# A nanobody against Shufflon protein B

A phenylalanine stands on one strand of Shufflon protein B, from Enterobacteriaceae, just before a loop containing proline and glycine. Together with a tyrosine, a glutamate and other residues on neighbouring strands, it forms the site this nanobody faces. All structures and outcomes here are computed, not measured.

Target sequence: MKCQSGRWQKVGEGDVQVVSVTAEAWRFPSATAWCPAGKKVTGGGANCFTPGGSIWLVHSTPAGDNGWVATCDTTQNKYASIIVHALCR

Starting nanobody: QWQLVESGGGLVQAGGSLRLSCTASGFTGRIVYMGWYRQTAGNEREWVAFISSRGYAHYADSVKGRFTISRDNAKNTVYLQMNSLKPEDTAVYYCAAVVIKGYSFETYWGQGTPVTVSS

Folding the sequences together gives this model.
Amino acid sequence: MKCQSGRWQKVGEGDVQVVSVTAEAWRFPSATAWCPAGKKVTGGGANCFTPGGSIWLVHSTPAGDNGWVATCDTTQNKYASIIVHALCR
Amino acid sequence: QWQLVESGGGLVQAGGSLRLSCTASGFTGRIVYMGWYRQTAGNEREWVAFISSRGYAHYADSVKGRFTISRDNAKNTVYLQMNSLKPEDTAVYYCAAVVIKGYSFETYWGQGTPVTVSS
């Protein structure tokens, strides 16, 4: 049976790293941002963009325990872009 | 400092052509789209045409078939070839760049170049 040294360690105080990826696609841009090895996803989000129109974020979810996946939809026949962010710890 | 430098505007007769150009420089983020909006007197600014960094072009319905946008990525320059011009195309034409900066898309505007199409 080991005793800890009597000094407490702050678990989970490492900096959150934001990983960002972009994609362009016809109507449904989608991408997955993957955390670096040894880190877990603790949050995420996305931005959608298309010139001259409206665009909707239609999916934004964890990808396993170490990534974030999202999809936009223009609802129109045009190209659009997404930025996906994973918050990794 | 970022810049968007437009050129090519002027006066033209209906049925004529003009070619606008816009060069982007000094942006710290990645430019993902460049293109053009226009504004007529007393009205809101409306989009005209955009081209992605991968070369995908988008056009407003009012200009499809008459205007062509193209891009020289090495020079960060876009061109708008405007053919079969109509008096309704009279406007100030603004170059725009859409940039990924931090976690979002941001749109930057040029100063505008006037185009007048006489009947």

Numbering runs sequentially along each chain and follows no antibody scheme. Each mutant is made from and compared with the template, the best design so far. CDR1, CDR2 and CDR3 are the binder's variable loops.

## Around target Phe49

Q: Would the mutant with proline in place of Tyr33, in CDR1, bind more weakly or more strongly than the template?

A: More weakly, by prediction, so tyrosine stays. Its ring lies against target Phe49, Pro51 and Ser81, and it hydrogen bonds to that serine. Proline reaches only Phe49, and binder Arg30 and Ile100 lose hold of target Thr22. Despite gains elsewhere, proline seems too short to fill this space.

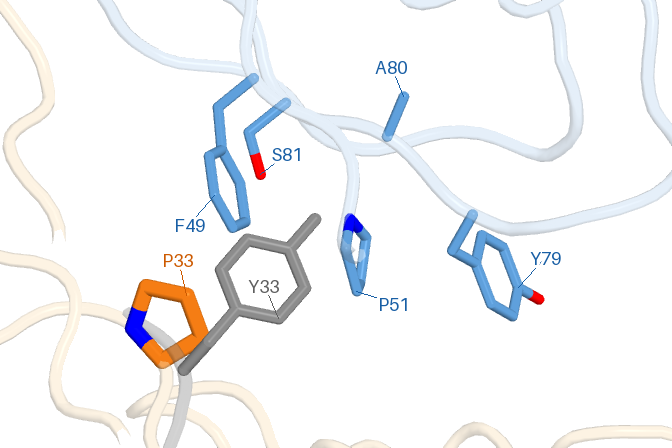
Proline (orange) in place of Tyr33 (gray), with target residues including Phe49, Pro51 and Ser81 in blue. Each close-up shows one of several predicted models, with close polar atoms joined by dashes; the text goes by what most predictions agree on, which may be fewer bonds.

Q: Is binding preserved, improved or reduced with proline in place of Val98, in CDR3?

A: Reduced, in the model, and valine remains. Either residue touches target Phe49, but with proline, binder Phe105 loses contact with target Asn47, Cys48 and Ile82. Proline restricts the backbone and lacks an amide hydrogen, so it may distort the loop that positions Phe105.

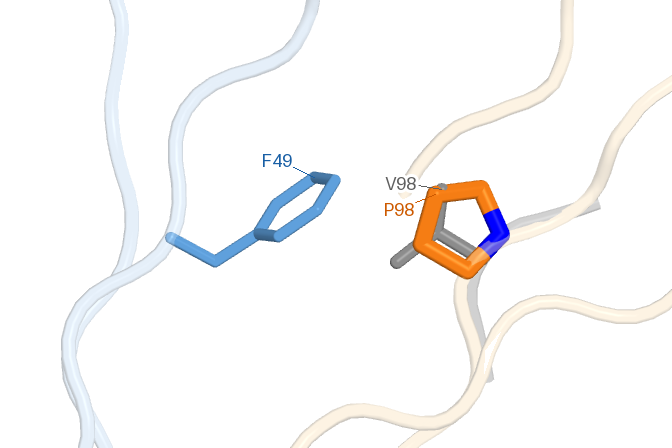
Proline in place of Val98, beside target Phe49.

## CDR2 near target Glu24

Q: With asparagine in place of Ser52, in CDR2, how well does the nanobody bind?

A: About as well as before, by prediction, so the template stands. Serine only grazes target Glu24, while asparagine hydrogen bonds to it. Binder His58 also slips off target Pro51, which may offset any benefit.

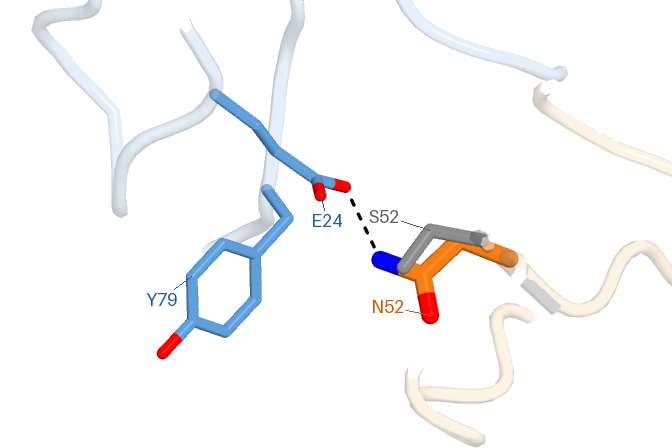
Asparagine in place of Ser52, with target Glu24 and Tyr79.

Q: Is complex formation favoured or disfavoured by lysine in place of Ser52?

A: Disfavoured, as computed, and the change is dropped. Lysine forms a salt bridge with target Glu24 and reaches Tyr79, while binder Ile100 leaves target Thr22. The contacts mostly look like gains and do not explain the result. Confining a long, charged side chain may cost more than the bridge returns.

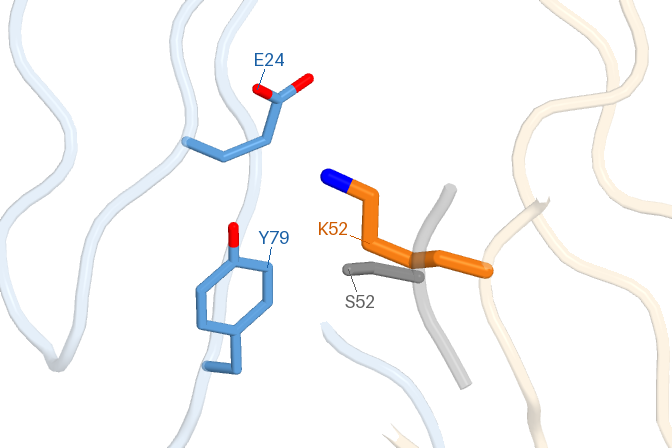
Lysine in place of Ser52, with target Glu24 and Tyr79.

Q: Would threonine in place of Ser52 make binding weaker or stronger?

A: Probably neither; the predictions are roughly equal, and serine is kept. Threonine trades a glancing touch on target Glu24 for contact with Tyr79, while binder His58 parts from target Pro51. The small polar residues tried here appear interchangeable.

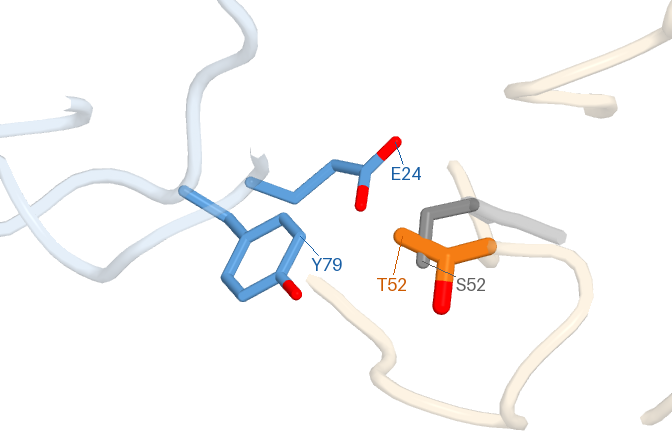
Threonine in place of Ser52, with target Glu24 and Tyr79.

## Target Pro51 and the nearby strands

Q: Is binding preserved, improved or reduced with tryptophan in place of Tyr33?

A: Predicted binding is improved, and this mutant becomes the template. Tryptophan keeps the contacts with target Phe49 and Pro51 and a hydrogen bond to Ser81, and extends to Tyr79. Binder Trp47 also meets target Pro51, and the backbone of binder Phe105 bonds to target Asn47. The larger ring plausibly spans this aromatic patch better while still offering a polar group.

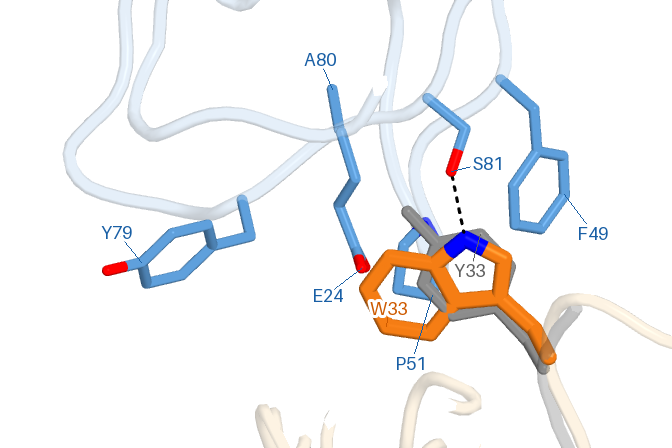
Tryptophan in place of Tyr33, among target Phe49, Pro51, Tyr79 and Ser81.

Q: With arginine in place of His58, in CDR2, how well does the nanobody bind?

A: Less well than before, the model suggests, so histidine stays. Both rest against target Pro51, Lys78 and Tyr79. Arginine exchanges histidine's hydrogen bond to the Tyr79 backbone for bonds to target Thr50 and the Pro51 backbone. It also brings a positive charge close to Lys78, and that repulsion may outweigh the new bonds.

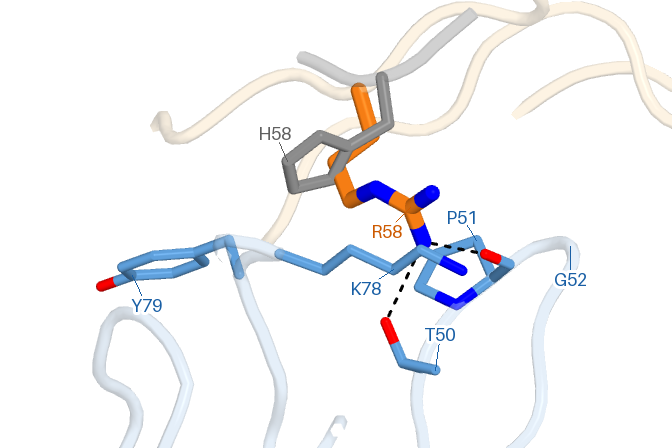
Arginine in place of His58, near target Thr50, Pro51, Lys78 and Tyr79.

Q: Is complex formation favoured or disfavoured by leucine in place of Phe105, in CDR3?

A: Disfavoured, by prediction, and phenylalanine is retained. Its ring nestles among target Asn47, Cys48, Phe49, Ser81, Ile82 and Ile83. Leucine loses Phe49, Ser81 and Ile82, along with the backbone bond to Asn47. This hollow seems to need a broad, flat side chain as well as a hydrophobic one.

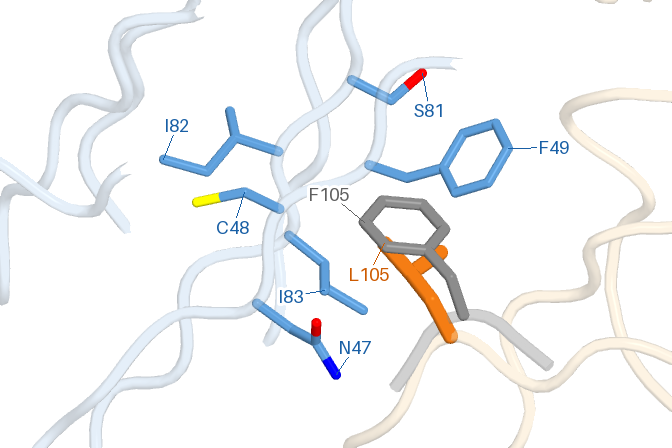
Leucine in place of Phe105, with target Asn47 to Phe49 and Ser81 to Ile83.

## CDR2 along target Tyr79

Q: Would the mutant with aspartate in place of Tyr56, in CDR2, bind more weakly or more strongly than the template?

A: More weakly, as modelled, so it is set aside. Tyrosine leans on target Glu24 and Tyr79 in this template. Aspartate still touches Tyr79 but puts a negative charge beside Glu24, where the carboxylates probably repel each other.

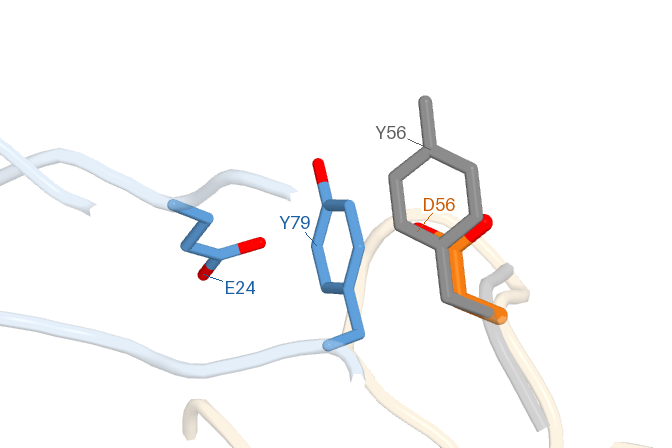
Aspartate in place of Tyr56, with target Glu24 and Tyr79.

Q: Is binding preserved, improved or reduced with phenylalanine in place of Tyr56?

A: Preserved, in the prediction, and the template is unchanged. Without its hydroxyl, the ring keeps target Tyr79 and loses Glu24. Tyrosine's contact with the glutamate therefore seems to contribute little.

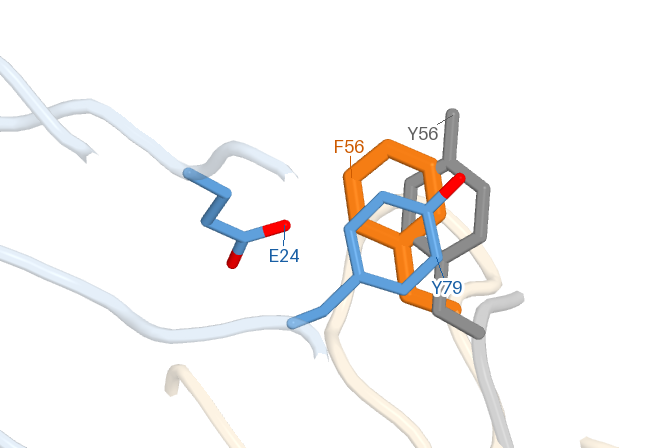
Phenylalanine in place of Tyr56, with target Glu24 and Tyr79.

Q: With methionine in place of His58, how well does the nanobody bind?

A: It is expected to bind about as well as before, and histidine remains. Methionine covers target Pro51, Lys78 and Tyr79 but gives up the hydrogen bond to the Tyr79 backbone. Binder Trp47 loses target Pro51, and Phe105 its bond to target Asn47. An uncharged side chain that fits this surface appears adequate.

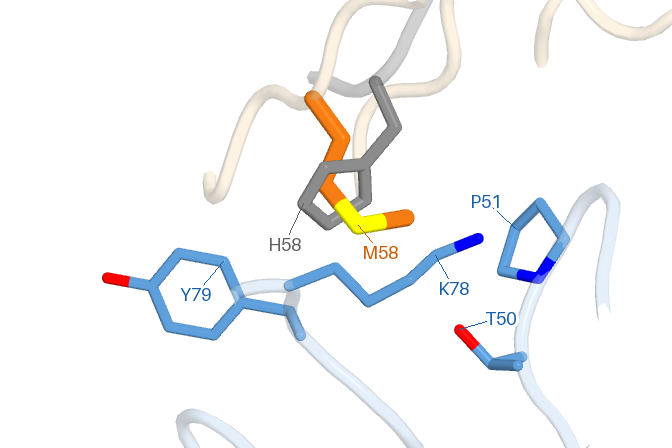
Methionine in place of His58, near target Pro51, Lys78 and Tyr79.

## Across the strands, from target Asn47 to Glu24

Q: Is complex formation favoured or disfavoured by methionine in place of Val98?

A: Disfavoured, in the model, so valine stays. Contact with target Phe49 persists, but binder Phe105 loses its backbone bond to target Asn47. The previous mutant tolerates that loss, so the contacts give no full explanation. Compact, branched valine may support CDR3 better than methionine or proline.

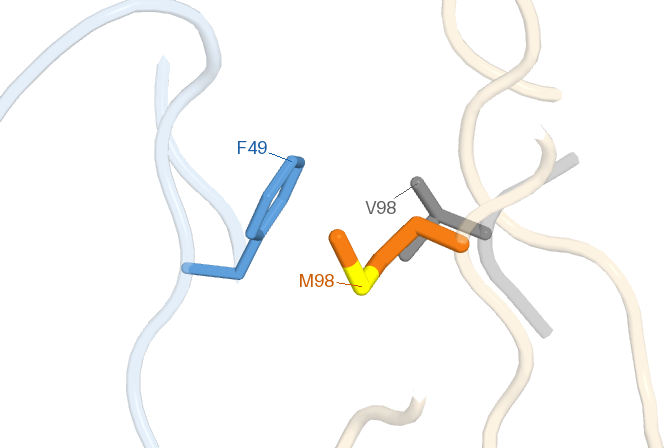
Methionine in place of Val98, beside target Phe49.

Q: Would asparagine in place of Ser104, in CDR3, make binding weaker or stronger?

A: Probably neither; computed binding is roughly equal, and serine is kept. Serine scarcely reaches target Asn47, whereas asparagine hydrogen bonds to it. However, binder Phe105 loses its own bond to Asn47, and Trp47 leaves target Pro51, so gain and loss may cancel.

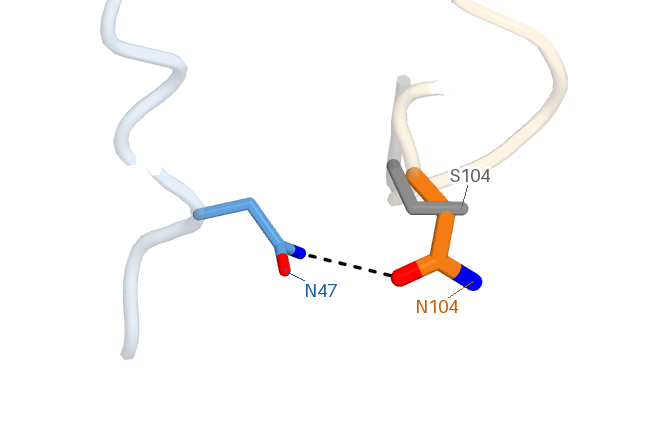
Asparagine in place of Ser104, beside target Asn47.

Q: Is binding preserved, improved or reduced with asparagine in place of Tyr56?

A: Improved, by prediction, and Asn56 joins Trp33 in the template. Asparagine keeps contact with target Glu24 and Tyr79 and adds a hydrogen bond to Glu24. It is close to aspartate in size, but its neutral amide can donate a bond to a carboxylate, which likely explains their opposite outcomes.

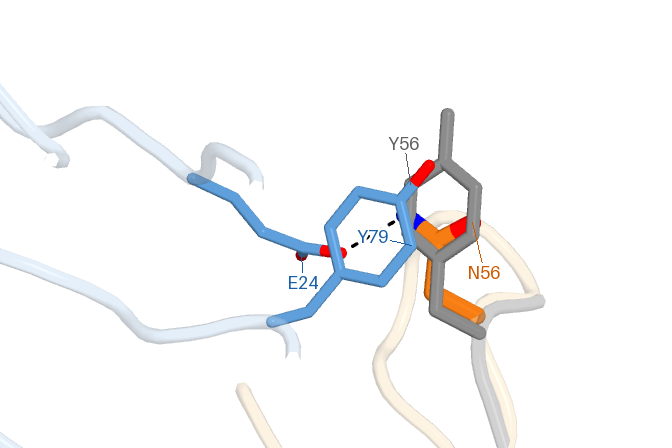
Asparagine in place of Tyr56, with target Glu24 and Tyr79.

Q: With aspartate in place of Ser104, how well does the nanobody bind?

A: About as well as before, as modelled, so the change is not carried forward. Aspartate sits against target Asn47 more fully than serine does. The backbone bond to Asn47 passes from binder Phe105 to Tyr103, apparently an even exchange.

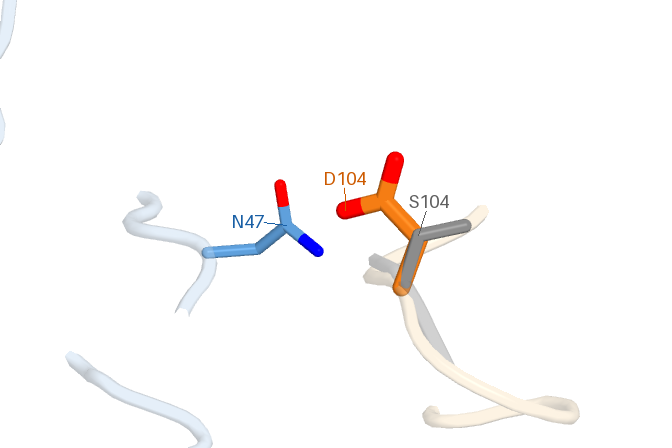
Aspartate in place of Ser104, beside target Asn47.

Q: Is complex formation favoured or disfavoured by asparagine in place of His58?

A: Favoured, in the prediction, and Asn58 enters the template. Asparagine retains target Lys78 and Tyr79, including the bond to the Tyr79 backbone. It sheds histidine's contacts with target Trp26 and Pro51, and binder Phe105 loses its bond to target Asn47. These losses do not explain the gain, though a smaller neutral residue may make the Tyr79 bond with less strain.

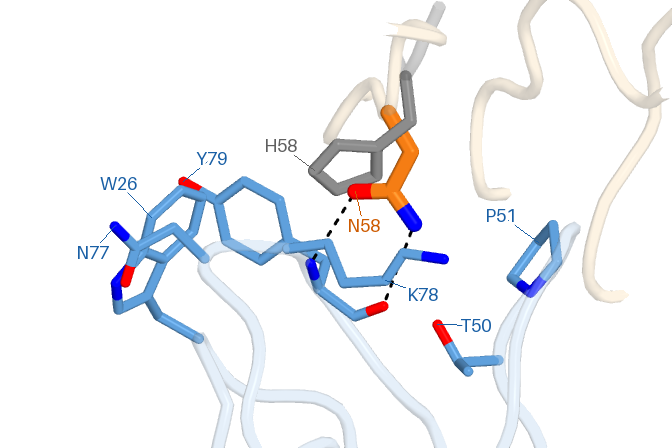
Asparagine in place of His58, near target Trp26, Pro51, Lys78 and Tyr79.

Q: Would the mutant with valine in place of Trp33 bind more weakly or more strongly than the template?

A: More weakly, as computed, so tryptophan stays. Valine touches target Phe49 but gives up Pro51, Tyr79 and the hydrogen bond to Ser81. New contacts from other binder residues to target Pro51 and Asn47 do not compensate. Like proline, valine is probably too small to bridge the patch.

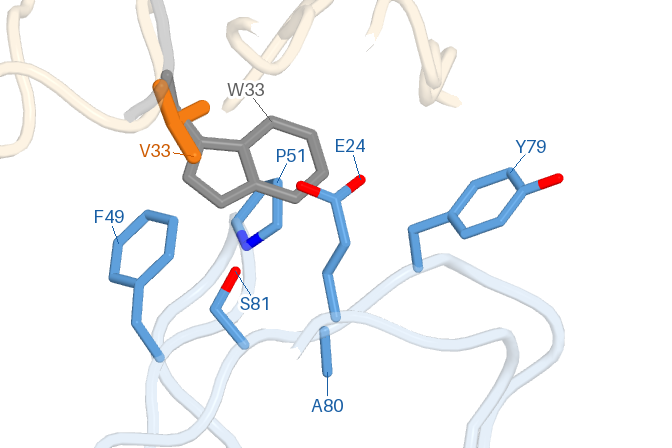
Valine in place of Trp33, among target Phe49, Pro51, Tyr79 and Ser81.

## The whole interface

The best design has tryptophan in place of Tyr33 and asparagine in place of both Tyr56 and His58. It is predicted to bind far better than the starting nanobody, and its interface is modelled with confidence.

Final sequence: QWQLVESGGGLVQAGGSLRLSCTASGFTGRIVWMGWYRQTAGNEREWVAFISSRGNANYADSVKGRFTISRDNAKNTVYLQMNSLKPEDTAVYYCAAVVIKGYSFETYWGQGTPVTVSS

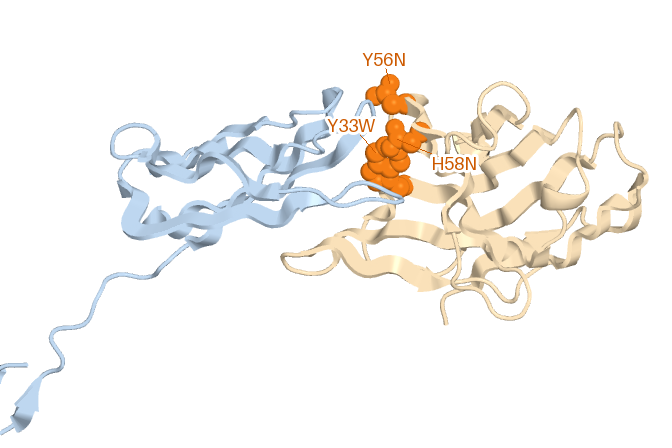
The final complex, with the target pale blue, the binder pale orange and the changed side chains Trp33, Asn56 and Asn58 as orange spheres.

The predictions favour large aromatic side chains around target Phe49: tryptophan at binder position 33, reaching target Pro51 and Tyr79 and bonding to Ser81, and phenylalanine at 105, lying across the strands. Compact valine suits position 98. In CDR2 they favour small neutral amides, with Asn56 bonding to target Glu24 and Asn58 to the backbone of target Tyr79.

Binder positions 52 and 104 accept the small polar residues tried, and Ser52 also bonds to target Glu24 in the final model. Binder Arg30, Trp47, Phe50, Arg54, Ile100 and Tyr103 complete the interface, though their preferences are untested.

The predictions argue against small side chains at binder position 33, leucine at 105, proline or methionine at 98, and lysine at 52 despite its salt bridge. They also disfavour placing a like charge beside target Glu24 or Lys78.